# Nanobody replacements against a bacterial BLUF domain

The surface covered by the binder lay across several β-strands and adjoining loops of the target, a bacterial BLUF domain-containing protein. It mixed aliphatic and aromatic side chains with a few polar and charged ones.

Target sequence: MHHIIYLSLAVKPFTSEQLEKLLAVARRRNTELAITGILFYGNERFLQVLEGEEEAVRAVYASIKRDPRHQNIITYANKPITQRAFTLP

Starting nanobody (VHH): DVQLVESGGGLVQAGGSLGLSCAASGTIGFILSMGWYRQAPGKQREMVATSLIFGEIKYADSAKGRFTISRDNAKNTVYLQMNSLKPEDTAVYYCNYFILNPEIGARNYWGQGTQVTVSS

Backbone model:
Amino acid sequence: MHHIIYLSLAVKPFTSEQLEKLLAVARRRNTELAITGILFYGNERFLQVLEGEEEAVRAVYASIKRDPRHQNIITYANKPITQRAFTLP
Amino acid sequence: DVQLVESGGGLVQAGGSLGLSCAASGTIGFILSMGWYRQAPGKQREMVATSLIFGEIKYADSAKGRFTISRDNAKNTVYLQMNSLKPEDTAVYYCNYFILNPEIGARNYWGQGTQVTVSS
Repeated sequence: MHHIIYLSLAVKPFTSEQLEKLLAVARRRNTELAITGILFYGNERFLQVLEGEEEAVRAVYASIKRDPRHQNIITYANKPITQRAFTLP
Repeated sequence: DVQLVESGGGLVQAGGSLGLSCAASGTIGFILSMGWYRQAPGKQREMVATSLIFGEIKYADSAKGRFTISRDNAKNTVYLQMNSLKPEDTAVYYCNYFILNPEIGARNYWGQGTQVTVSS
């Protein structure tokens, strides 16, 4: 079990509709990869926790880091954990 | 790890006011949310007010317009100002911190609870 925690700055403010679309895509991907976590958005910033198998979490994070819709990404954690804290993808 | 210290509570007449506080100390990571829940006799614990990491605040319908959550980030302290209290507000009030620690993940922390009694 592995987690990644990051903070980033949205390049442009997200509308509620854009956030709903983002969340729907993320939820489907995370469900398929057995990833759980949480995503916060506010003040044009994202804070996200990804939990799952190391290879899956690292691959998803690599894709997230390439996403041009955000910048100034700060990785707060990228390490093994003993158990999940979240139940939802 | 993390320790919570609640204060406030007590007995008050209907229409009165009380303030609750809850300070977190110890190894604090990212505070994802801080807030207040309550449990009346024979009922399930319910959310009263929650303050999220980026400033979004949520209130239960029963609390809107009467209760105000606030926070002092420098002191890692959450407050609940309760005005226009009613007998149905009588309950044990619990503070809750949901804290993300980069070493161990996210954990819920609960206070021991403080009794609020509103007399008619």

Nothing was measured at the bench: all structures and effects on binding were computed predictions. A script chose the replacements, and each mutant was built on and compared with the best design so far, called the baseline. Numbering is sequential along each chain, with no antibody scheme, and residues belong to the binder unless marked as the target's.

## CDR3 position 100, with CDR1 and CDR2

With L100A in place, the target was predicted to be engaged less well than by the starting design. The replacement cut a CDR3 leucine back to a methyl group. Neither design could be placed reliably on the target, so contacts offered no explanation, and the starting design remained the baseline.

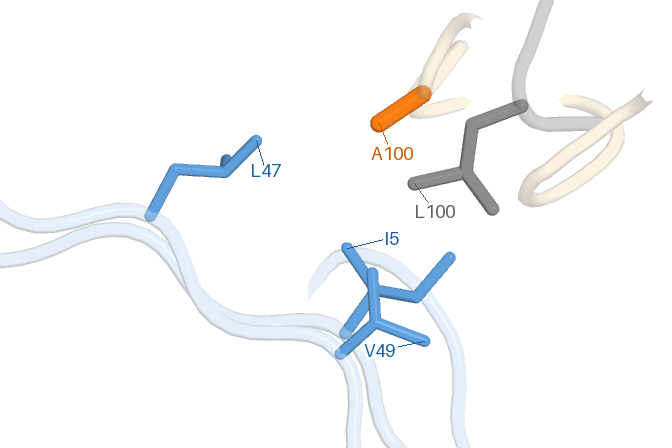
L100A is shown with the old side chain in gray, the new one in orange, and target I5, L47 and V49 in blue. Throughout, dashed lines are the polar contacts of just the one model drawn; the text goes by what most predictions agree on, which may be fewer bonds.

A mutant combining F30M, L52E and L100A was expected to come out far ahead of the baseline. The binder now took up a defined position. M30 in CDR1 lay against target L7, L47 and Y76 and made a backbone hydrogen bond to that tyrosine. E52 in CDR2 rested on target F40, while A100 grazed target I5 and Y76. Flexible methionine plausibly suited its hydrophobic patch, but no single replacement could be credited. All three were carried forward, including the one that had been unfavorable alone.

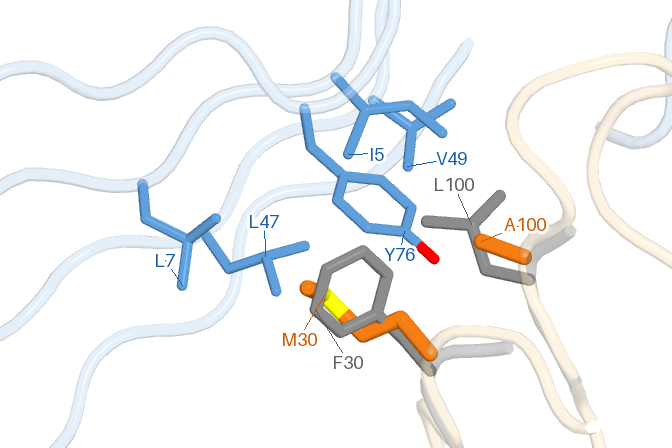
F30M and L100A are shown with target I5, L7, L47, V49 and Y76.

## CDR3 and the target's C-terminal stretch

For A106H, the prediction was a large impairment. A106 had sat against target F86, and with histidine there the binder had no dependable placement. A bulkier, more polar ring probably could not fit where the methyl group had met the phenylalanine.

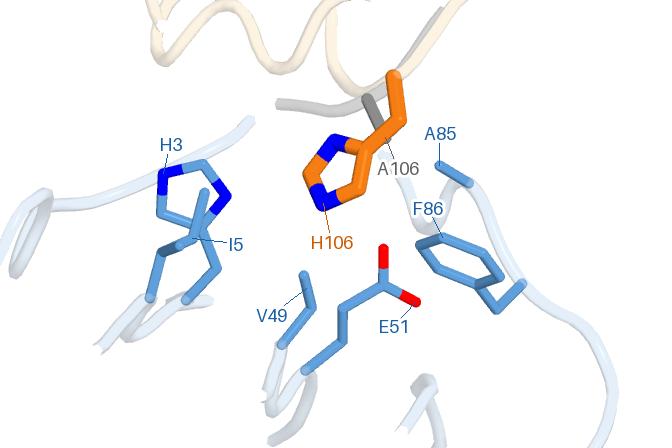
A106H is shown with target H3, I5, V49, E51, A85 and F86.

Due to E103R, the modelled interaction was severely undermined. E103 had leaned on target K79 and formed a salt bridge with it, whereas the mutant had no clear binding mode. Reversing the charge likely turned attraction to the lysine into repulsion.

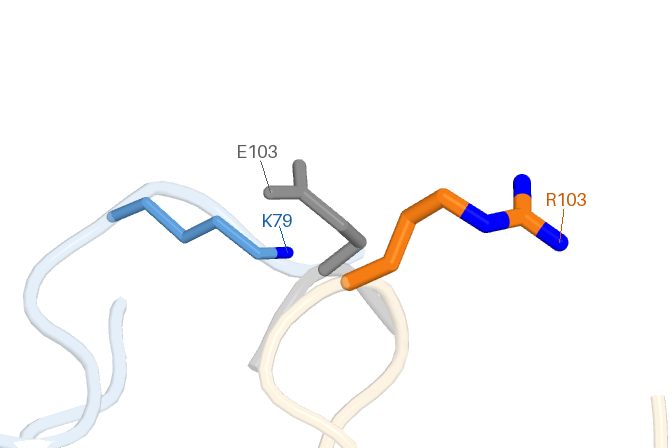
E103R is shown with target K79.

## CDR1 position 28

With I28S in place, predicted engagement of the target was weaker than the baseline's. Neither residue kept up a contact with the target, but in CDR3, P102 lost its packing against target A77. The isoleucine may have supported the binder's loops from within, although the contacts did not establish this.

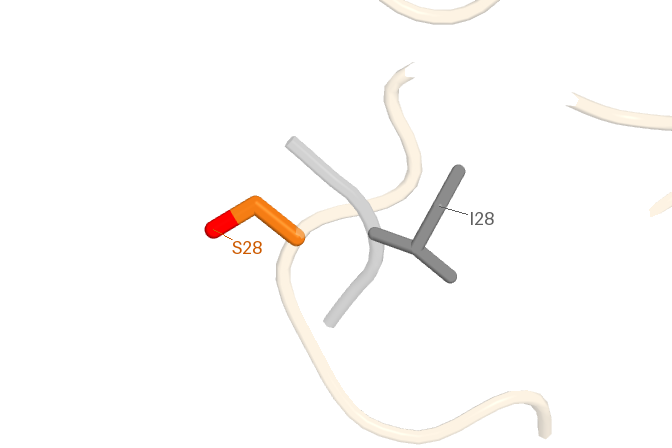
I28S is shown with no target residue near enough to be drawn.

## CDR2 and target residues 40 to 47

F54T was expected to fall far behind the baseline if tested. F54 had nestled against target F40, Y41, G42, R45, F46 and L47, and the threonine mutant could not be positioned with confidence. A small polar side chain presumably left much of that broad surface uncovered.

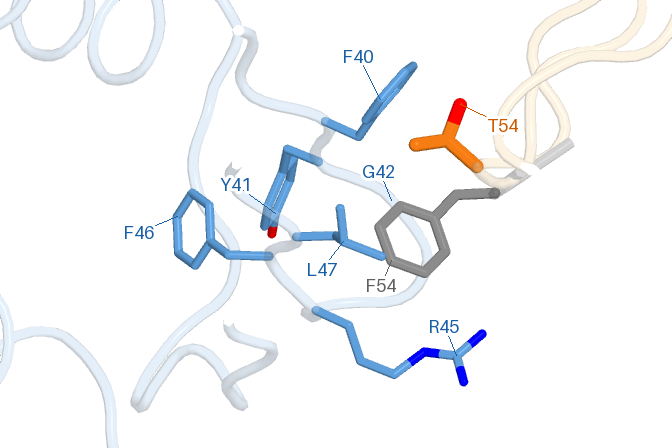
F54T, laid onto the earlier design's pose, is shown with target F40, Y41, G42, R45, F46 and L47.

F54V was a probable large impairment in the modelling, and no settled arrangement replaced the phenylalanine's contacts. Valine is about the size of threonine but wholly nonpolar, which suggested that threonine's hydroxyl had not been the main problem.

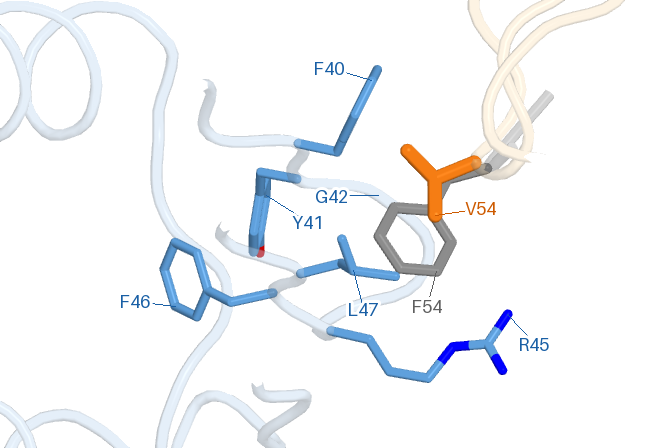
F54V, laid onto the earlier design's pose, is shown with target F40, Y41, G42, R45, F46 and L47.

Due to F54Y, the computed interaction was greatly weakened. Tyrosine kept the ring that had packed into this stretch of the target, yet the binder's position became uncertain. The added hydroxyl may have lacked room, or been buried without a hydrogen-bond partner. The baseline kept F54.

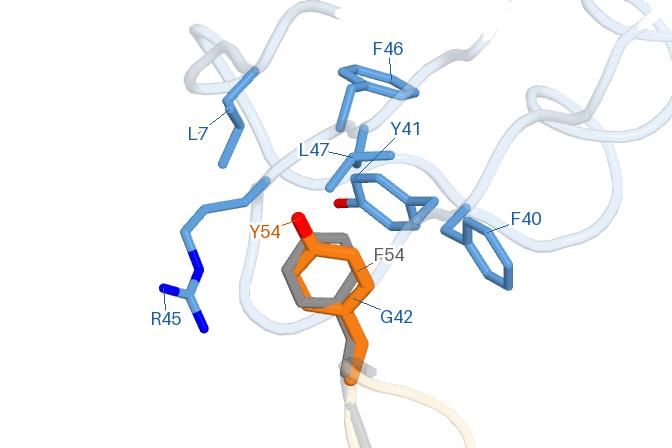
F54Y, laid onto the earlier design's pose, is shown with target L7, F40, Y41, G42, R45, F46 and L47.

## Around target Y76 and K79

With M30V in place, the target was predicted to be held less well than by the baseline. V30 still touched target Y76, but the backbone hydrogen bond and the contacts with target L7 and L47 were gone. P102 also came away from target A77. The shorter, β-branched valine apparently could not reach the leucines, and M30 stayed.

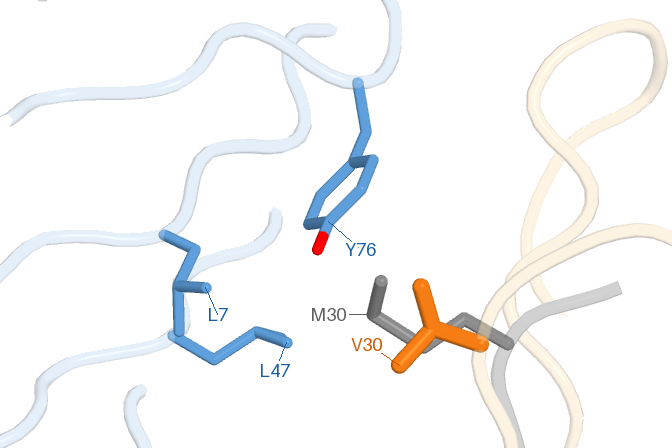
M30V is shown with target L7, L47 and Y76.

Together, L32W, P102K and I104L were expected to finish far behind the baseline. L32 had packed against target F40 and L47, and I104 had brushed target I81. P102 had lain on target Y76 and A77, with a backbone hydrogen bond to target H3. The mutant had no reliable placement. Crowding by tryptophan or loss of proline's rigidity could have contributed, but the effects could not be separated.

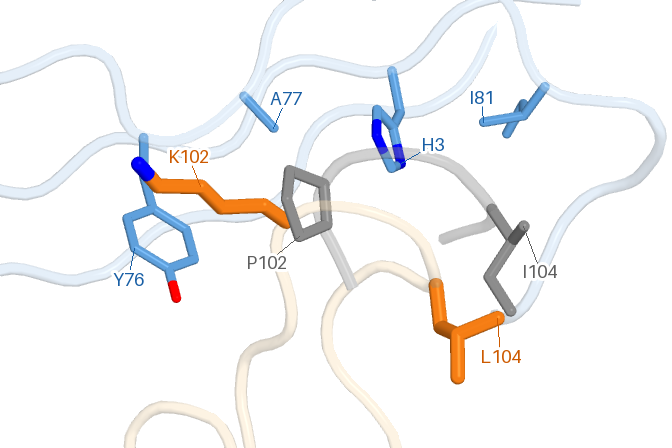
P102K and I104L are shown with target H3, Y76, A77 and I81.

For F54Y, P102Q and G105L combined, the forecast was a severe impairment. The F54 and P102 contacts, and the light touch of G105 on target H3 and I81, gave way to an undefined binding mode. F54Y alone had already caused a large predicted loss, so little could be learned about the other two replacements.

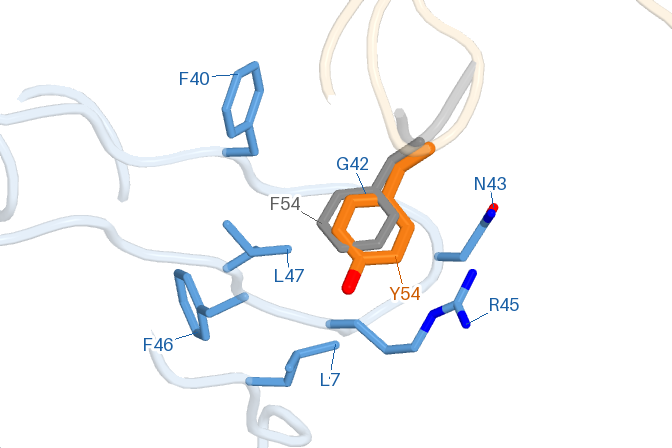
F54Y, with the mutant laid onto the earlier design's pose, is shown with target L7, F40, G42, N43, R45, F46 and L47.

Due to E103D, the predicted interaction was reinforced. Aspartate kept the salt bridge to target K79 while giving up glutamate's packing against it. The shorter side chain may have paired the charges at a smaller cost in flexibility, though the contacts alone did not explain the gain. D103 joined the baseline.

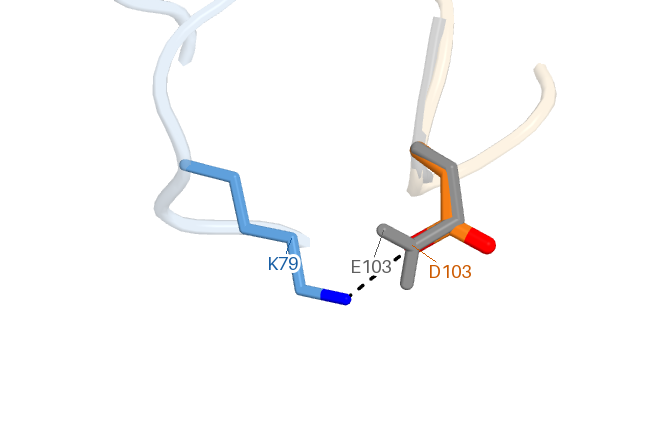
E103D is shown with target K79.

With A100T in place, modelled engagement was poorer than for the new baseline. Alanine had only skimmed target I5 and Y76, whereas threonine packed against the isoleucine and no longer touched the tyrosine. Its hydroxyl or branching may have been awkward there. Since L100A had also been unfavorable in the starting design, no simple size rule emerged.

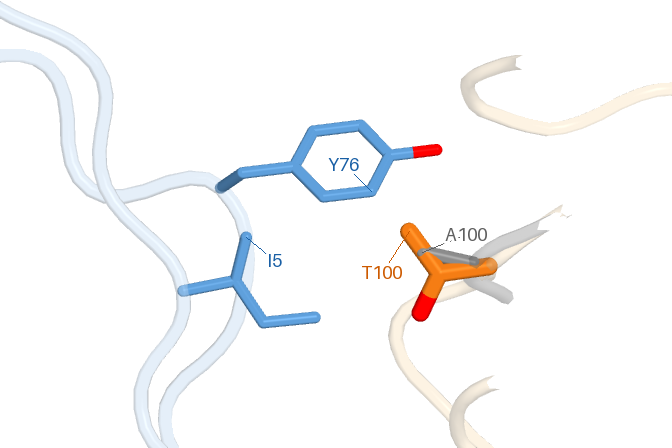
A100T is shown with target I5 and Y76.

## Around target F40 and L47

F54M was expected to trail the baseline by a wide margin. The phenylalanine's spread of contacts, from target F40 to L47, was replaced by no well-defined fit. Methionine is long and hydrophobic, but it probably could not reproduce a flat, rigid ring.

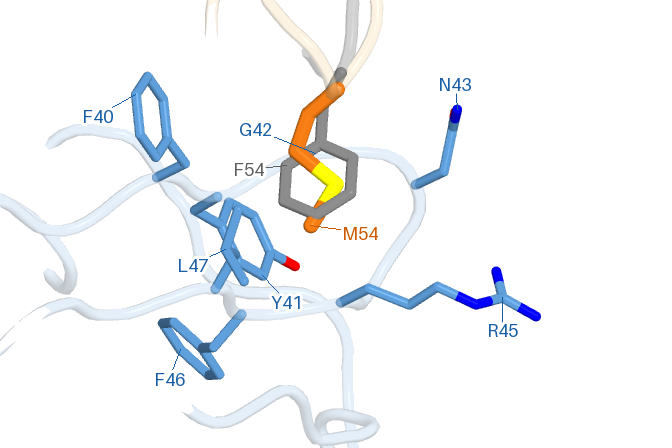
F54M is shown with target F40, Y41, G42, N43, R45, F46 and L47.

F54I was computed to be a probable major impairment. Without the ring on that same patch, the binder again could not be located reliably. Isoleucine's extra carbon over valine brought no rescue, supporting the inference that hydrophobicity was insufficient without a matching shape.

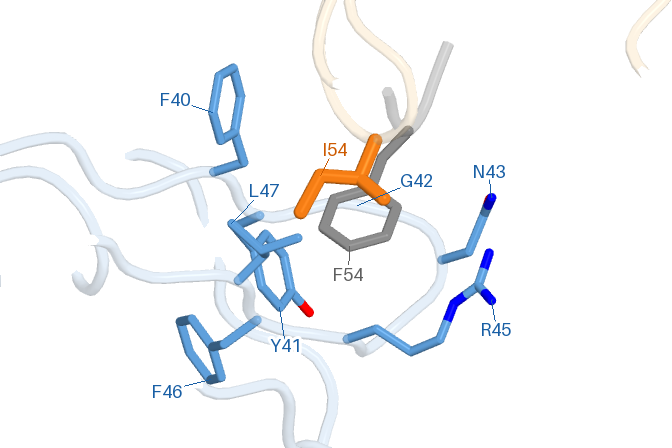
F54I, laid onto the earlier design's pose, is shown with target F40, Y41, G42, N43, R45, F46 and L47.

Due to G29P, F54Y and D103S together, the predicted interaction was heavily undermined. G29 had lightly touched target Y76, F54 had covered its patch, and D103 had paired with target K79. The mutant found no clear position. Proline restricted the backbone and serine removed a charge, but with F54Y present neither could be blamed individually.

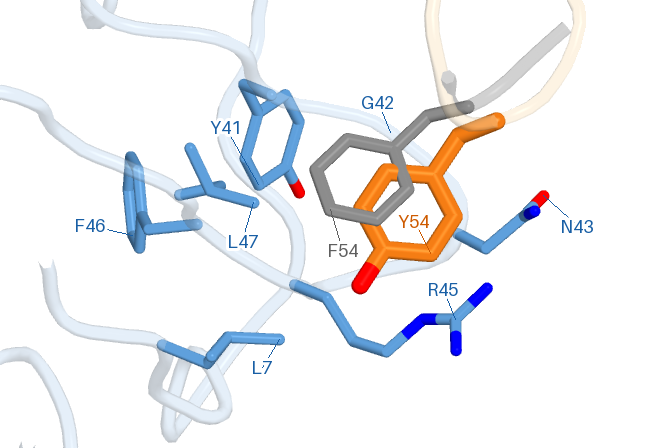
F54Y, with the mutant laid onto the earlier design's pose, is shown with target L7, Y41, G42, N43, R45, F46 and L47.

With S33I in place, the target was predicted to be engaged better than by the baseline. S33 in CDR1 had made no lasting contact, while I33 packed against target F40. The larger, nonpolar side chain probably extended the hydrophobic cover over a ring that L32, E52 and F54 already touched. I33 was kept.

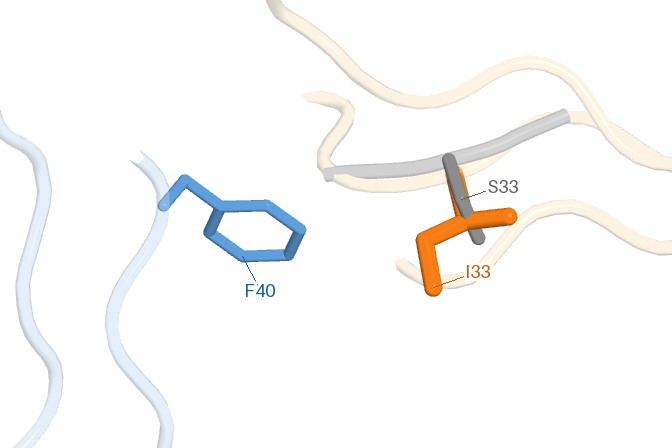
S33I is shown with target F40.

## The whole interface

The best design carried F30M, S33I, L52E, L100A and E103D. Its predicted binding was far better than that of the start, with moderate confidence in the modelled interface.

Final sequence: DVQLVESGGGLVQAGGSLGLSCAASGTIGMILIMGWYRQAPGKQREMVATSEIFGEIKYADSAKGRFTISRDNAKNTVYLQMNSLKPEDTAVYYCNYFIANPDIGARNYWGQGTQVTVSS

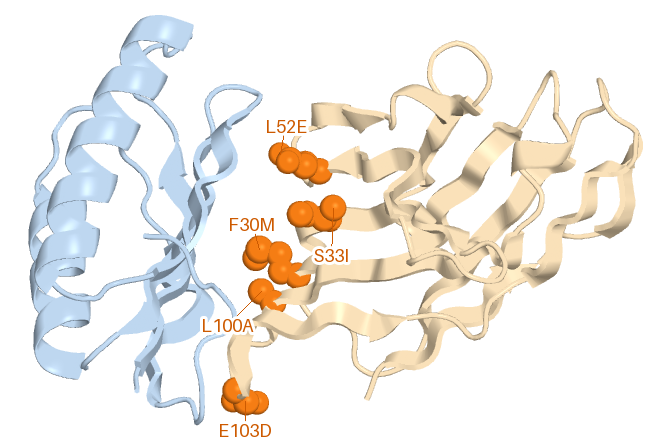
The final complex is shown with the target in pale blue, the binder in pale orange, and side chains that differ from the start as orange spheres.

The predictions favored a largely hydrophobic interface with a few polar links. The clearest preference was for phenylalanine at position 54, against target F40, Y41, G42, R45, F46 and L47. Nearby, L32, I33, E52 and I53 gathered on target F40, with a nonpolar isoleucine preferred over serine at 33. Position 30 favored a long, flexible hydrophobic side chain that reached target L7 and L47 while its backbone bonded to target Y76.

In CDR3, the predictions favored an acid at 103 opposite target K79, with aspartate ahead of glutamate. Alanine was preferred to histidine at 106, where it shared target F86 with F98. P102 supplied a backbone hydrogen bond to target H3 and packing on target Y76, although it was never varied alone.

The changes to avoid, by these predictions, were aliphatic, small polar or even tyrosine replacements at 54, a positive charge at 103, and a bulky ring at 106. Smaller but plain predicted losses came from valine at 30, threonine at 100 and serine at 28, the last at a position that made no steady contact with the target.